User: The target is biogenesis of lysosome-related organelles complex 1 subunit 7, from Nephila pilipes.

Target sequence: MDSDYSDEDMSSSVNEVSAILSRIRDFDVSNVDNEIDHLTHFDKCLEISENLDKFIEVINQFNLTNVDYLNKKKALILELALKCSKKLNALIPSP

Starting nanobody, numbered sequentially along the chain: DVQLVESGGGLVQPGGSLRLSCAASESIFGGSAMAWYRQGPGEQRELVAVITSGGASVYADSVKGRFTISRDNAKNMVYLLMSNLRPEDTAVYYCNRKARPPWGQGTQVTVSS

Advisor: Every structure here, and every gain, loss or unchanged result, is computed rather than measured.

User: Round 1 changes the binder's T to S at position 52 and S to G at position 53. What happens?

Advisor: Both sit in CDR2, where T52 hydrogen-bonds to and rests against the target's E57, and S53 only grazes it. Predicted affinity is lower. The variant has no reliable modelled pose, so its contacts are unknown, though trimming both side chains may loosen the loop.

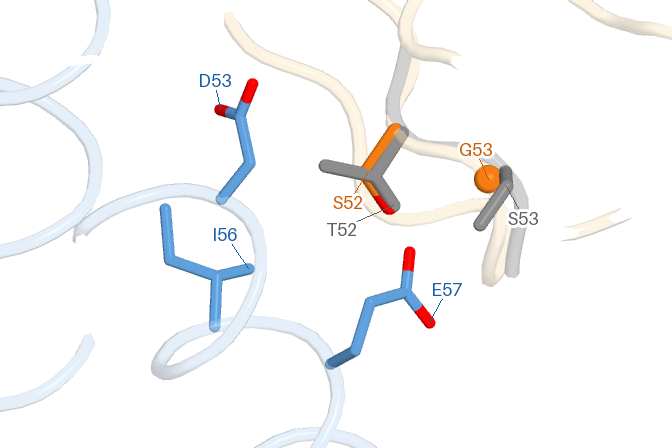
T to S at 52 and S to G at 53, overlaid on the earlier pose near target E57, with old side chains gray, new ones orange and target residues blue. These views use one predicted model apiece and draw its polar contacts as dashes; a bond that most other predictions lack is treated as absent in the text.

User: Back on the starting design, what about T to G at position 52 with A to I at position 99?

Advisor: T52 contacts the target's E57, while A99, in CDR3, lies against the target's L88. This is a poorer predicted binder, and its placement is uncertain. Glycine leaves no side chain to meet E57, but the bulkier isoleucine could also be responsible.

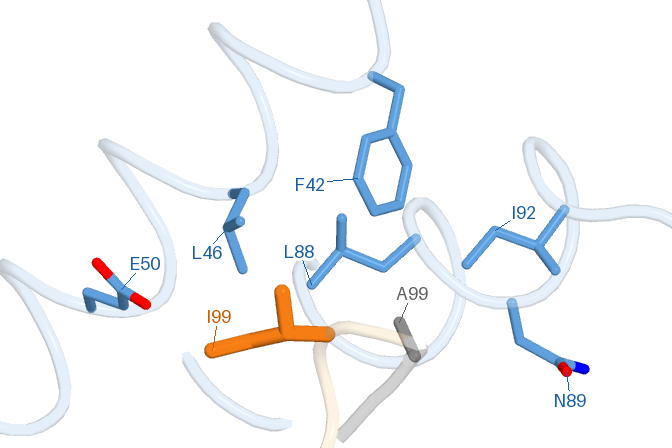
A to I at 99, overlaid on the earlier pose near target F42, L88 and I92.

User: Round 3 pairs V to A at position 58 with A to V at position 99. How does it fare?

Advisor: V58 in CDR2 sits against the target's L78 and L82, and A99 against its L88. The pair gives lower predicted affinity, without a dependable pose. Shortening V58 plausibly uncovers the two leucines, although neither mutation is tested alone.

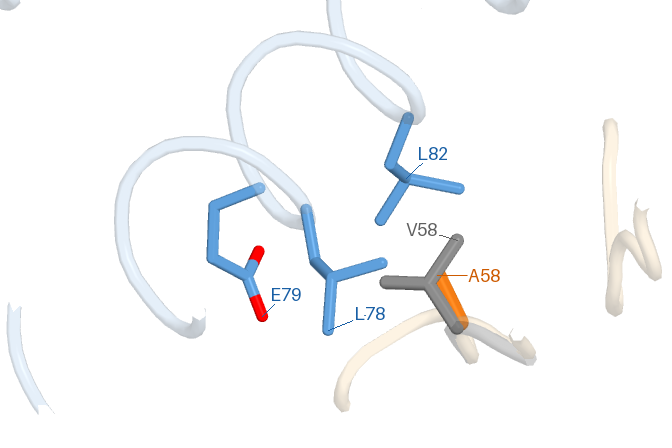
V to A at 58, overlaid on the earlier pose near target L78 and L82.

User: And G to T at position 54 with R to T at position 100?

Advisor: G54 in CDR2 makes a backbone hydrogen bond to the target's E57. R100 in CDR3 touches the target's L46 and forms a salt bridge with its E50. Predicted affinity comes out lower. No clear arrangement emerges, but threonine may disfavor a backbone shape that glycine adopts easily.

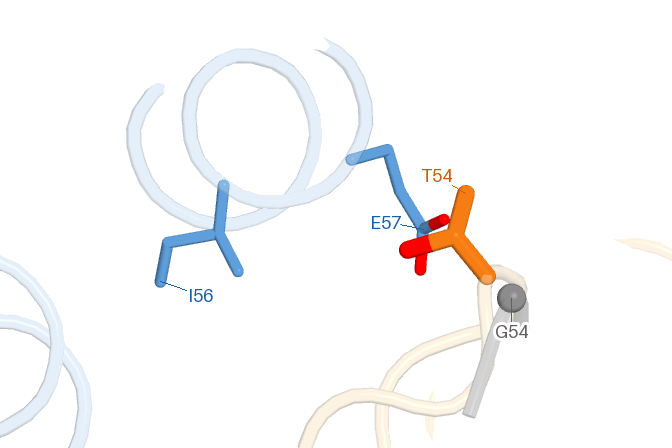
G to T at 54, overlaid on the earlier pose near target I56 and E57.

User: What comes of G to E at position 54 and Y to H at position 59 in round 5?

Advisor: G54 has its backbone bond to the target's E57, and Y59 in CDR2 just brushes the target's L82. The result is a poorer predicted binder with unresolved contacts. A glutamate near the target's acidic D53 and E57 might be repelled, on top of any cost of losing glycine.

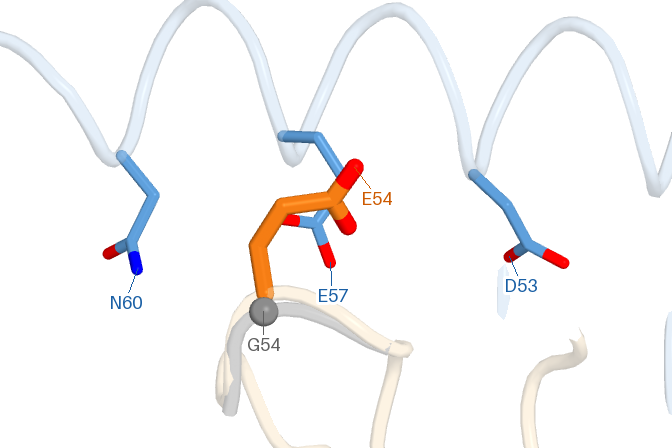
G to E at 54, overlaid on the earlier pose near target D53, E57 and N60.

User: How about S to R at position 53 together with A to R at position 99?

Advisor: S53 lightly touches the target's E57, and A99 meets its L88. Predicted affinity is lower than for the start. There is no trustworthy pose to inspect, but a long, charged side chain at 99 may suit the nonpolar surface around L88 badly.

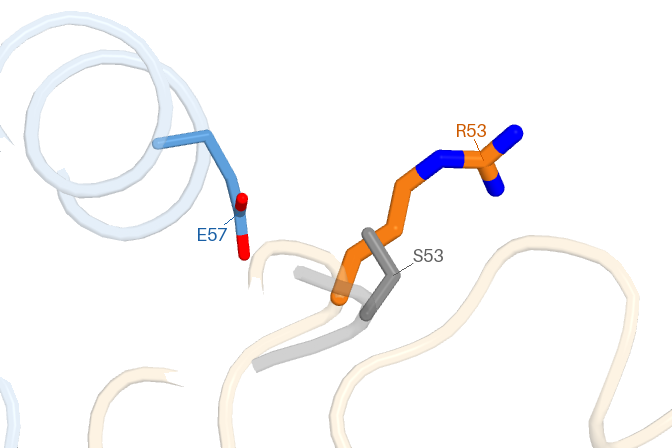
S to R at 53, overlaid on the earlier pose near target E57.

User: Round 7 makes A to I at position 99 and R to M at position 100. What is the effect?

Advisor: A99 rests on the target's L88, while R100 reaches its L46 and E50. The variant is a poorer predicted binder and cannot be placed with confidence. Methionine cannot keep the salt bridge, and branched isoleucine may crowd the space beside L88.

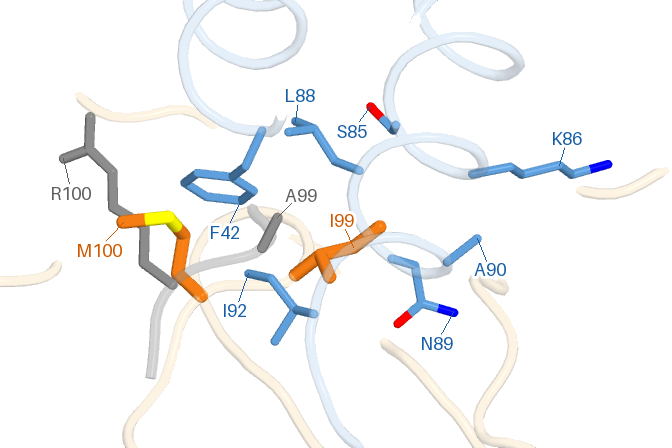
A to I at 99 and R to M at 100, overlaid on the earlier pose near target F42, L88 and I92.

User: What do G to H at position 54 and S to W at position 57 do?

Advisor: G54 bonds through the backbone to the target's E57, whereas the binder's S57, also in CDR2, has no lasting target contact. They lower predicted affinity. The new contacts are unknown, though losing glycine or adding two rings could distort the loop.

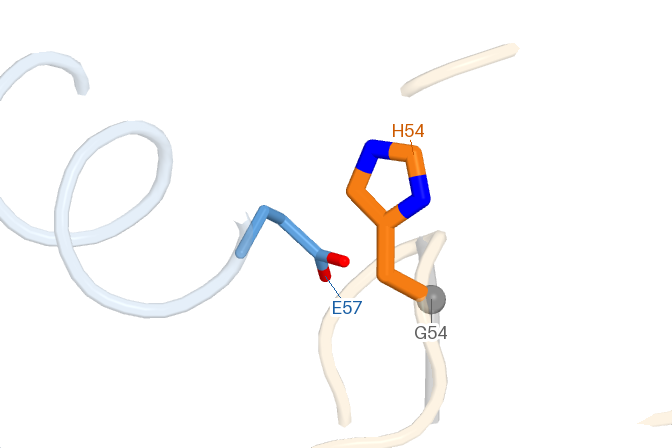
G to H at 54, overlaid on the earlier pose near target E57.

User: Round 9 combines T to S at position 52 with Y to F at position 59. How does that compare?

Advisor: T52 both hydrogen-bonds to and leans on the target's E57, and Y59 skims its L82. Predicted affinity is lower, with no settled pose. Serine keeps the hydroxyl but lacks threonine's methyl group, so lost packing at 52 is one possible cause.

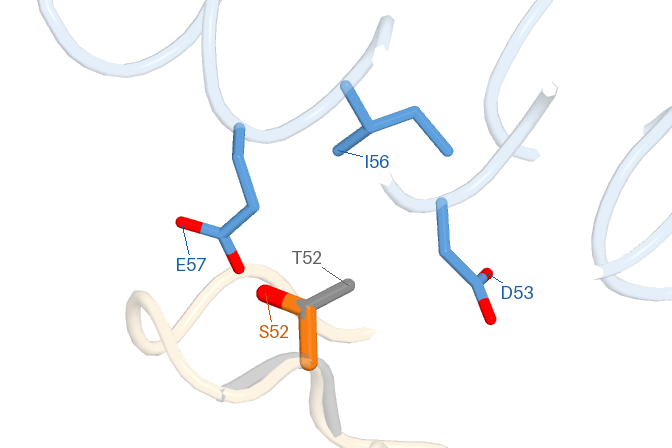
T to S at 52, overlaid on the earlier pose near target D53, I56 and E57.

User: What about A to Y at position 56 and R to E at position 100?

Advisor: The binder's A56, in CDR2, grazes the target's I56 and N60, and R100 meets its L46 and E50. This makes a poorer predicted binder whose geometry is unclear. Reversing the charge could turn attraction to E50 into repulsion, and tyrosine may be too large for its spot.

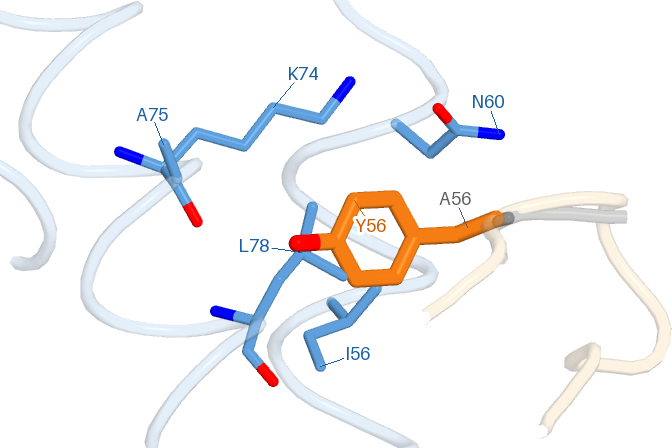
A to Y at 56, overlaid on the earlier pose near target I56, N60 and L78.

User: Round 11 has S to R at position 53 and A to N at position 99. What follows?

Advisor: S53 makes only marginal contact with the target's E57, and A99 sits on its L88. Lower predicted affinity follows, so the start remains the best design so far. Without a reliable pose, one can only suggest that polar asparagine is a poor partner for leucine.

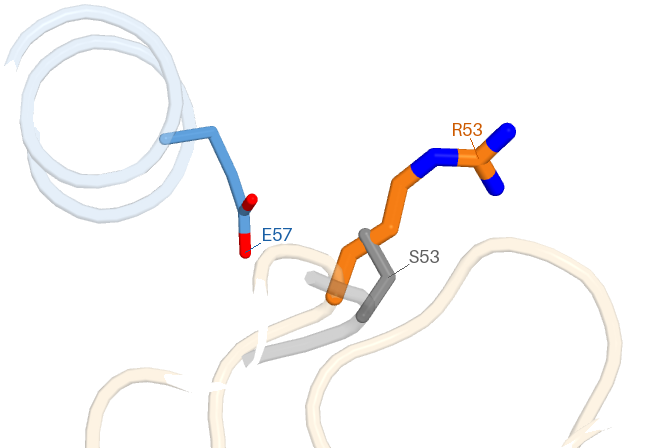
S to R at 53, overlaid on the earlier pose beside target E57.

User: And T to W at position 52 with A to S at position 99?

Advisor: T52 engages just the target's E57, and A99 its L88. Predicted affinity is far higher, and this becomes the best design so far. W52 hydrogen-bonds to the target's D53 and lies against D53, I56, E57, L78 and A81. S99 touches the target's L88 and I92. Meanwhile, G54 loses its bond to E57, and framework residues R45 and W103 leave the target's P95.

Tryptophan probably matters most, since its broad ring spans two helical stretches while its NH can donate a bond to aspartate. The paired mutations do not prove that, however.

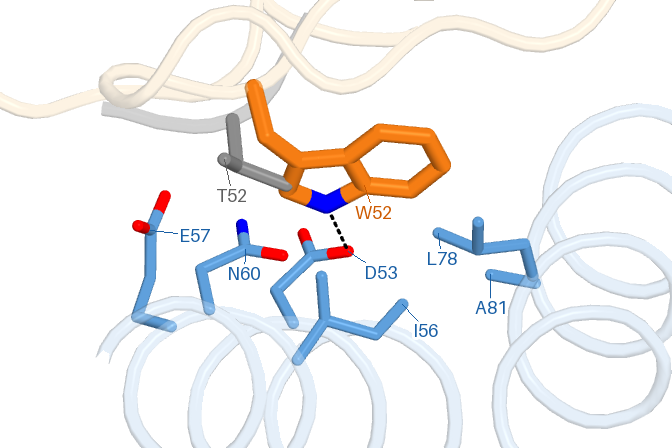
T to W at 52 among target D53, I56, E57, L78 and A81.

User: From that design, round 13 makes W to F at position 52 and S to W at position 99. What happens?

Advisor: W52 covers the target patch between D53 and A81, and S99 meets the target's L88 and I92. The variant is a far poorer predicted binder, with no credible pose. Phenylalanine is smaller and cannot donate the hydrogen bond, while tryptophan may overfill position 99. Either could explain the drop.

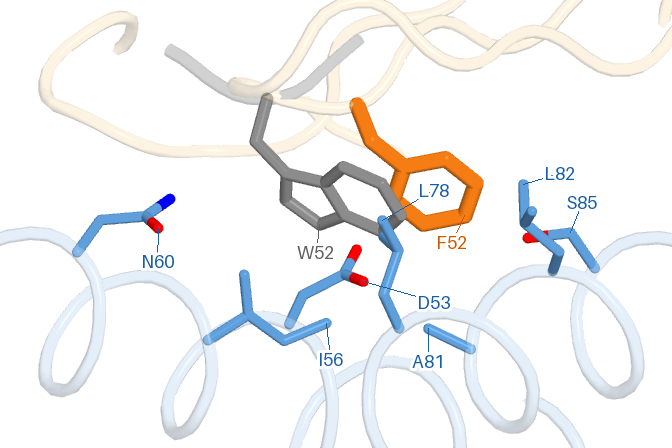
W to F at 52 near target D53, I56, L78 and A81.

User: With W52 and S99 retained, what about S to R at position 53 and Y to F at position 59?

Advisor: In this design S53 makes backbone and side-chain hydrogen bonds to the target's E57, and Y59 brushes its L82. Predicted affinity is higher, and both mutations carry forward. R53 keeps only the backbone bond, and F59 still just grazes L82, so the contacts do not explain the gain. A positive charge near an acidic surface may help, though no salt bridge appears.

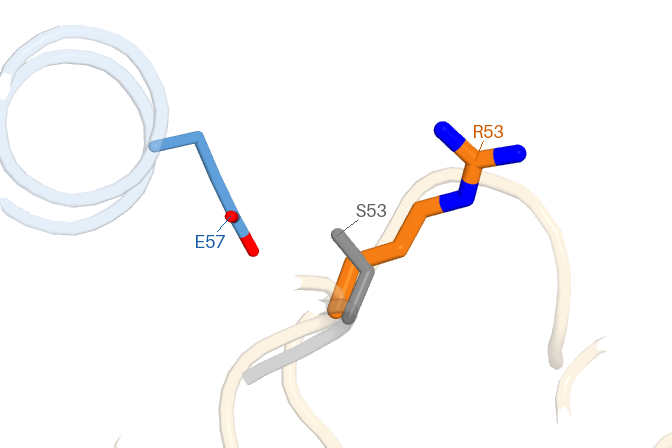
S to R at 53 beside target E57.

User: Round 15 changes S to A at position 99 and R to L at position 100. How does it do?

Advisor: S99 contacts the target's L88 and I92, while R100 lies on its L46 and pairs with its E50. This is a better predicted binder and becomes the best design so far.

The restored A99 lightly touches the target's F42, L88, N89 and P93. L100 settles against F42, and the binder's K98 gains contact with the target's L46. Nonpolar packing may outweigh the lost salt bridge. Methionine at 100 in round 7 came with I99 and without W52, so any such benefit may depend on context.

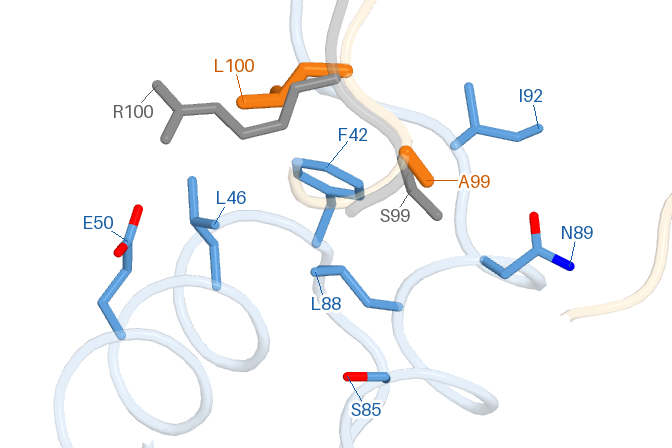
S to A at 99 and R to L at 100 near target F42, L46, E50 and L88.

User: Building on that, what of A to V at position 33 and P to G at position 101?

Advisor: A33 in CDR1 scarcely reaches the target's D53, and P101 in CDR3 rests against the target's P93. Predicted affinity is lower, so neither is kept. V33 presses on D53 and L100 gains the target's L46, but G101 has no stable contact. The binder's R97 also loses a salt bridge to the target's E50, and K98 leaves L46. Replacing rigid proline may loosen CDR3, though valine beside a charged group could cost something too.

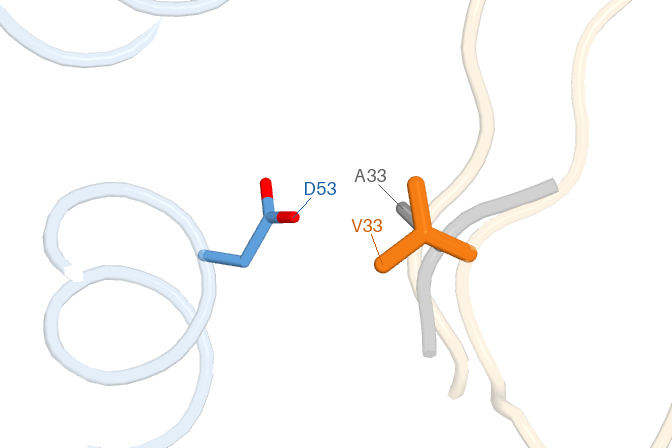
A to V at 33 beside target D53.

User: Round 17 makes A to S at position 33 and F to Y at position 59. What is the result?

Advisor: A33 and F59 make only glancing contact with the target's D53 and L82, respectively. Predicted affinity is about the same, and the best design so far stands. S33 adds a hydrogen bond to D53, while Y59 still only skims L82. The new bond may merely replace one to water, or the mutations may offset each other.

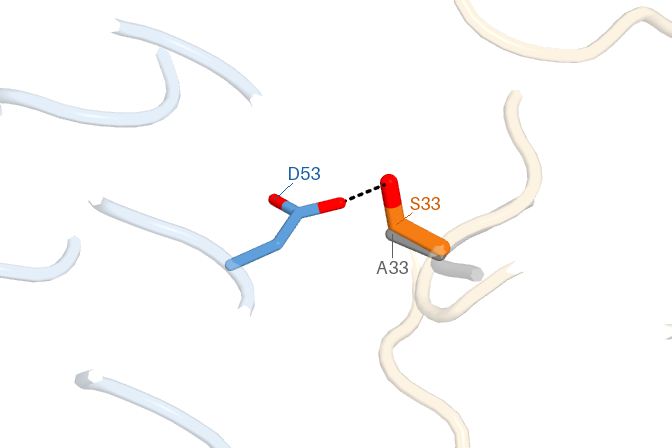
A to S at 33 beside target D53.

User: Which design is best overall, and what does this target want from a binder?

Advisor: The round 15 design is best, with far higher predicted affinity than the start and a confidently modelled interface. It carries T to W at position 52, S to R at position 53, Y to F at position 59 and R to L at position 100.

Final sequence: DVQLVESGGGLVQPGGSLRLSCAASESIFGGSAMAWYRQGPGEQRELVAVIWRGGASVFADSVKGRFTISRDNAKNMVYLLMSNLRPEDTAVYYCNRKALPPWGQGTQVTVSS

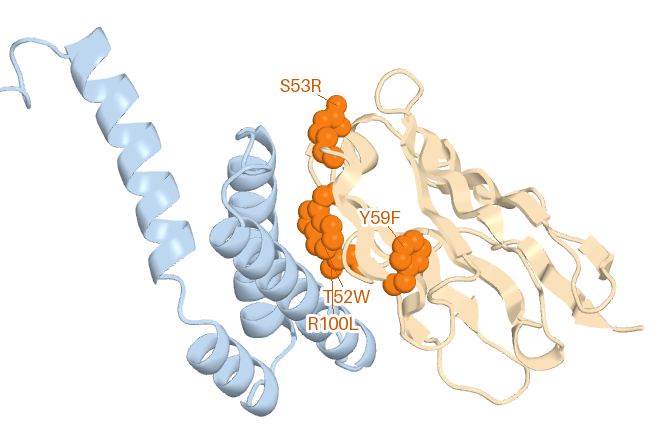
The whole final complex, with the target pale blue, the binder pale orange and side chains that differ from the start as orange spheres.

In CDR2, the predictions favor tryptophan at 52, a large ring that covers the target's I56, L78 and A81 while hydrogen-bonding to its D53. R53 and G54 make backbone bonds to the target's E57, and nonpolar A56 and V58 together cover its L78 and L82.

In CDR3, they favor positive R97 and K98 opposite the target's E50 and D53, a small residue at 99, leucine at 100 against the target's F42, and proline at 101 against its P93. The framework contributes too, with Y37 and R45 meeting the target's N89, and L47 lying on its L82, S85 and K86. Those three binder residues, like R97 and K98, are never varied, so their roles rest on modelled contacts alone.

Because the mutations all come in pairs, single-position preferences remain inferences. With that caution, the predictions argue against shrinking the binder's residues at 52 or 58, replacing G54 or P101, putting anything larger than serine at 99, or adding negative charge opposite the target's acidic E50, D53 and E57.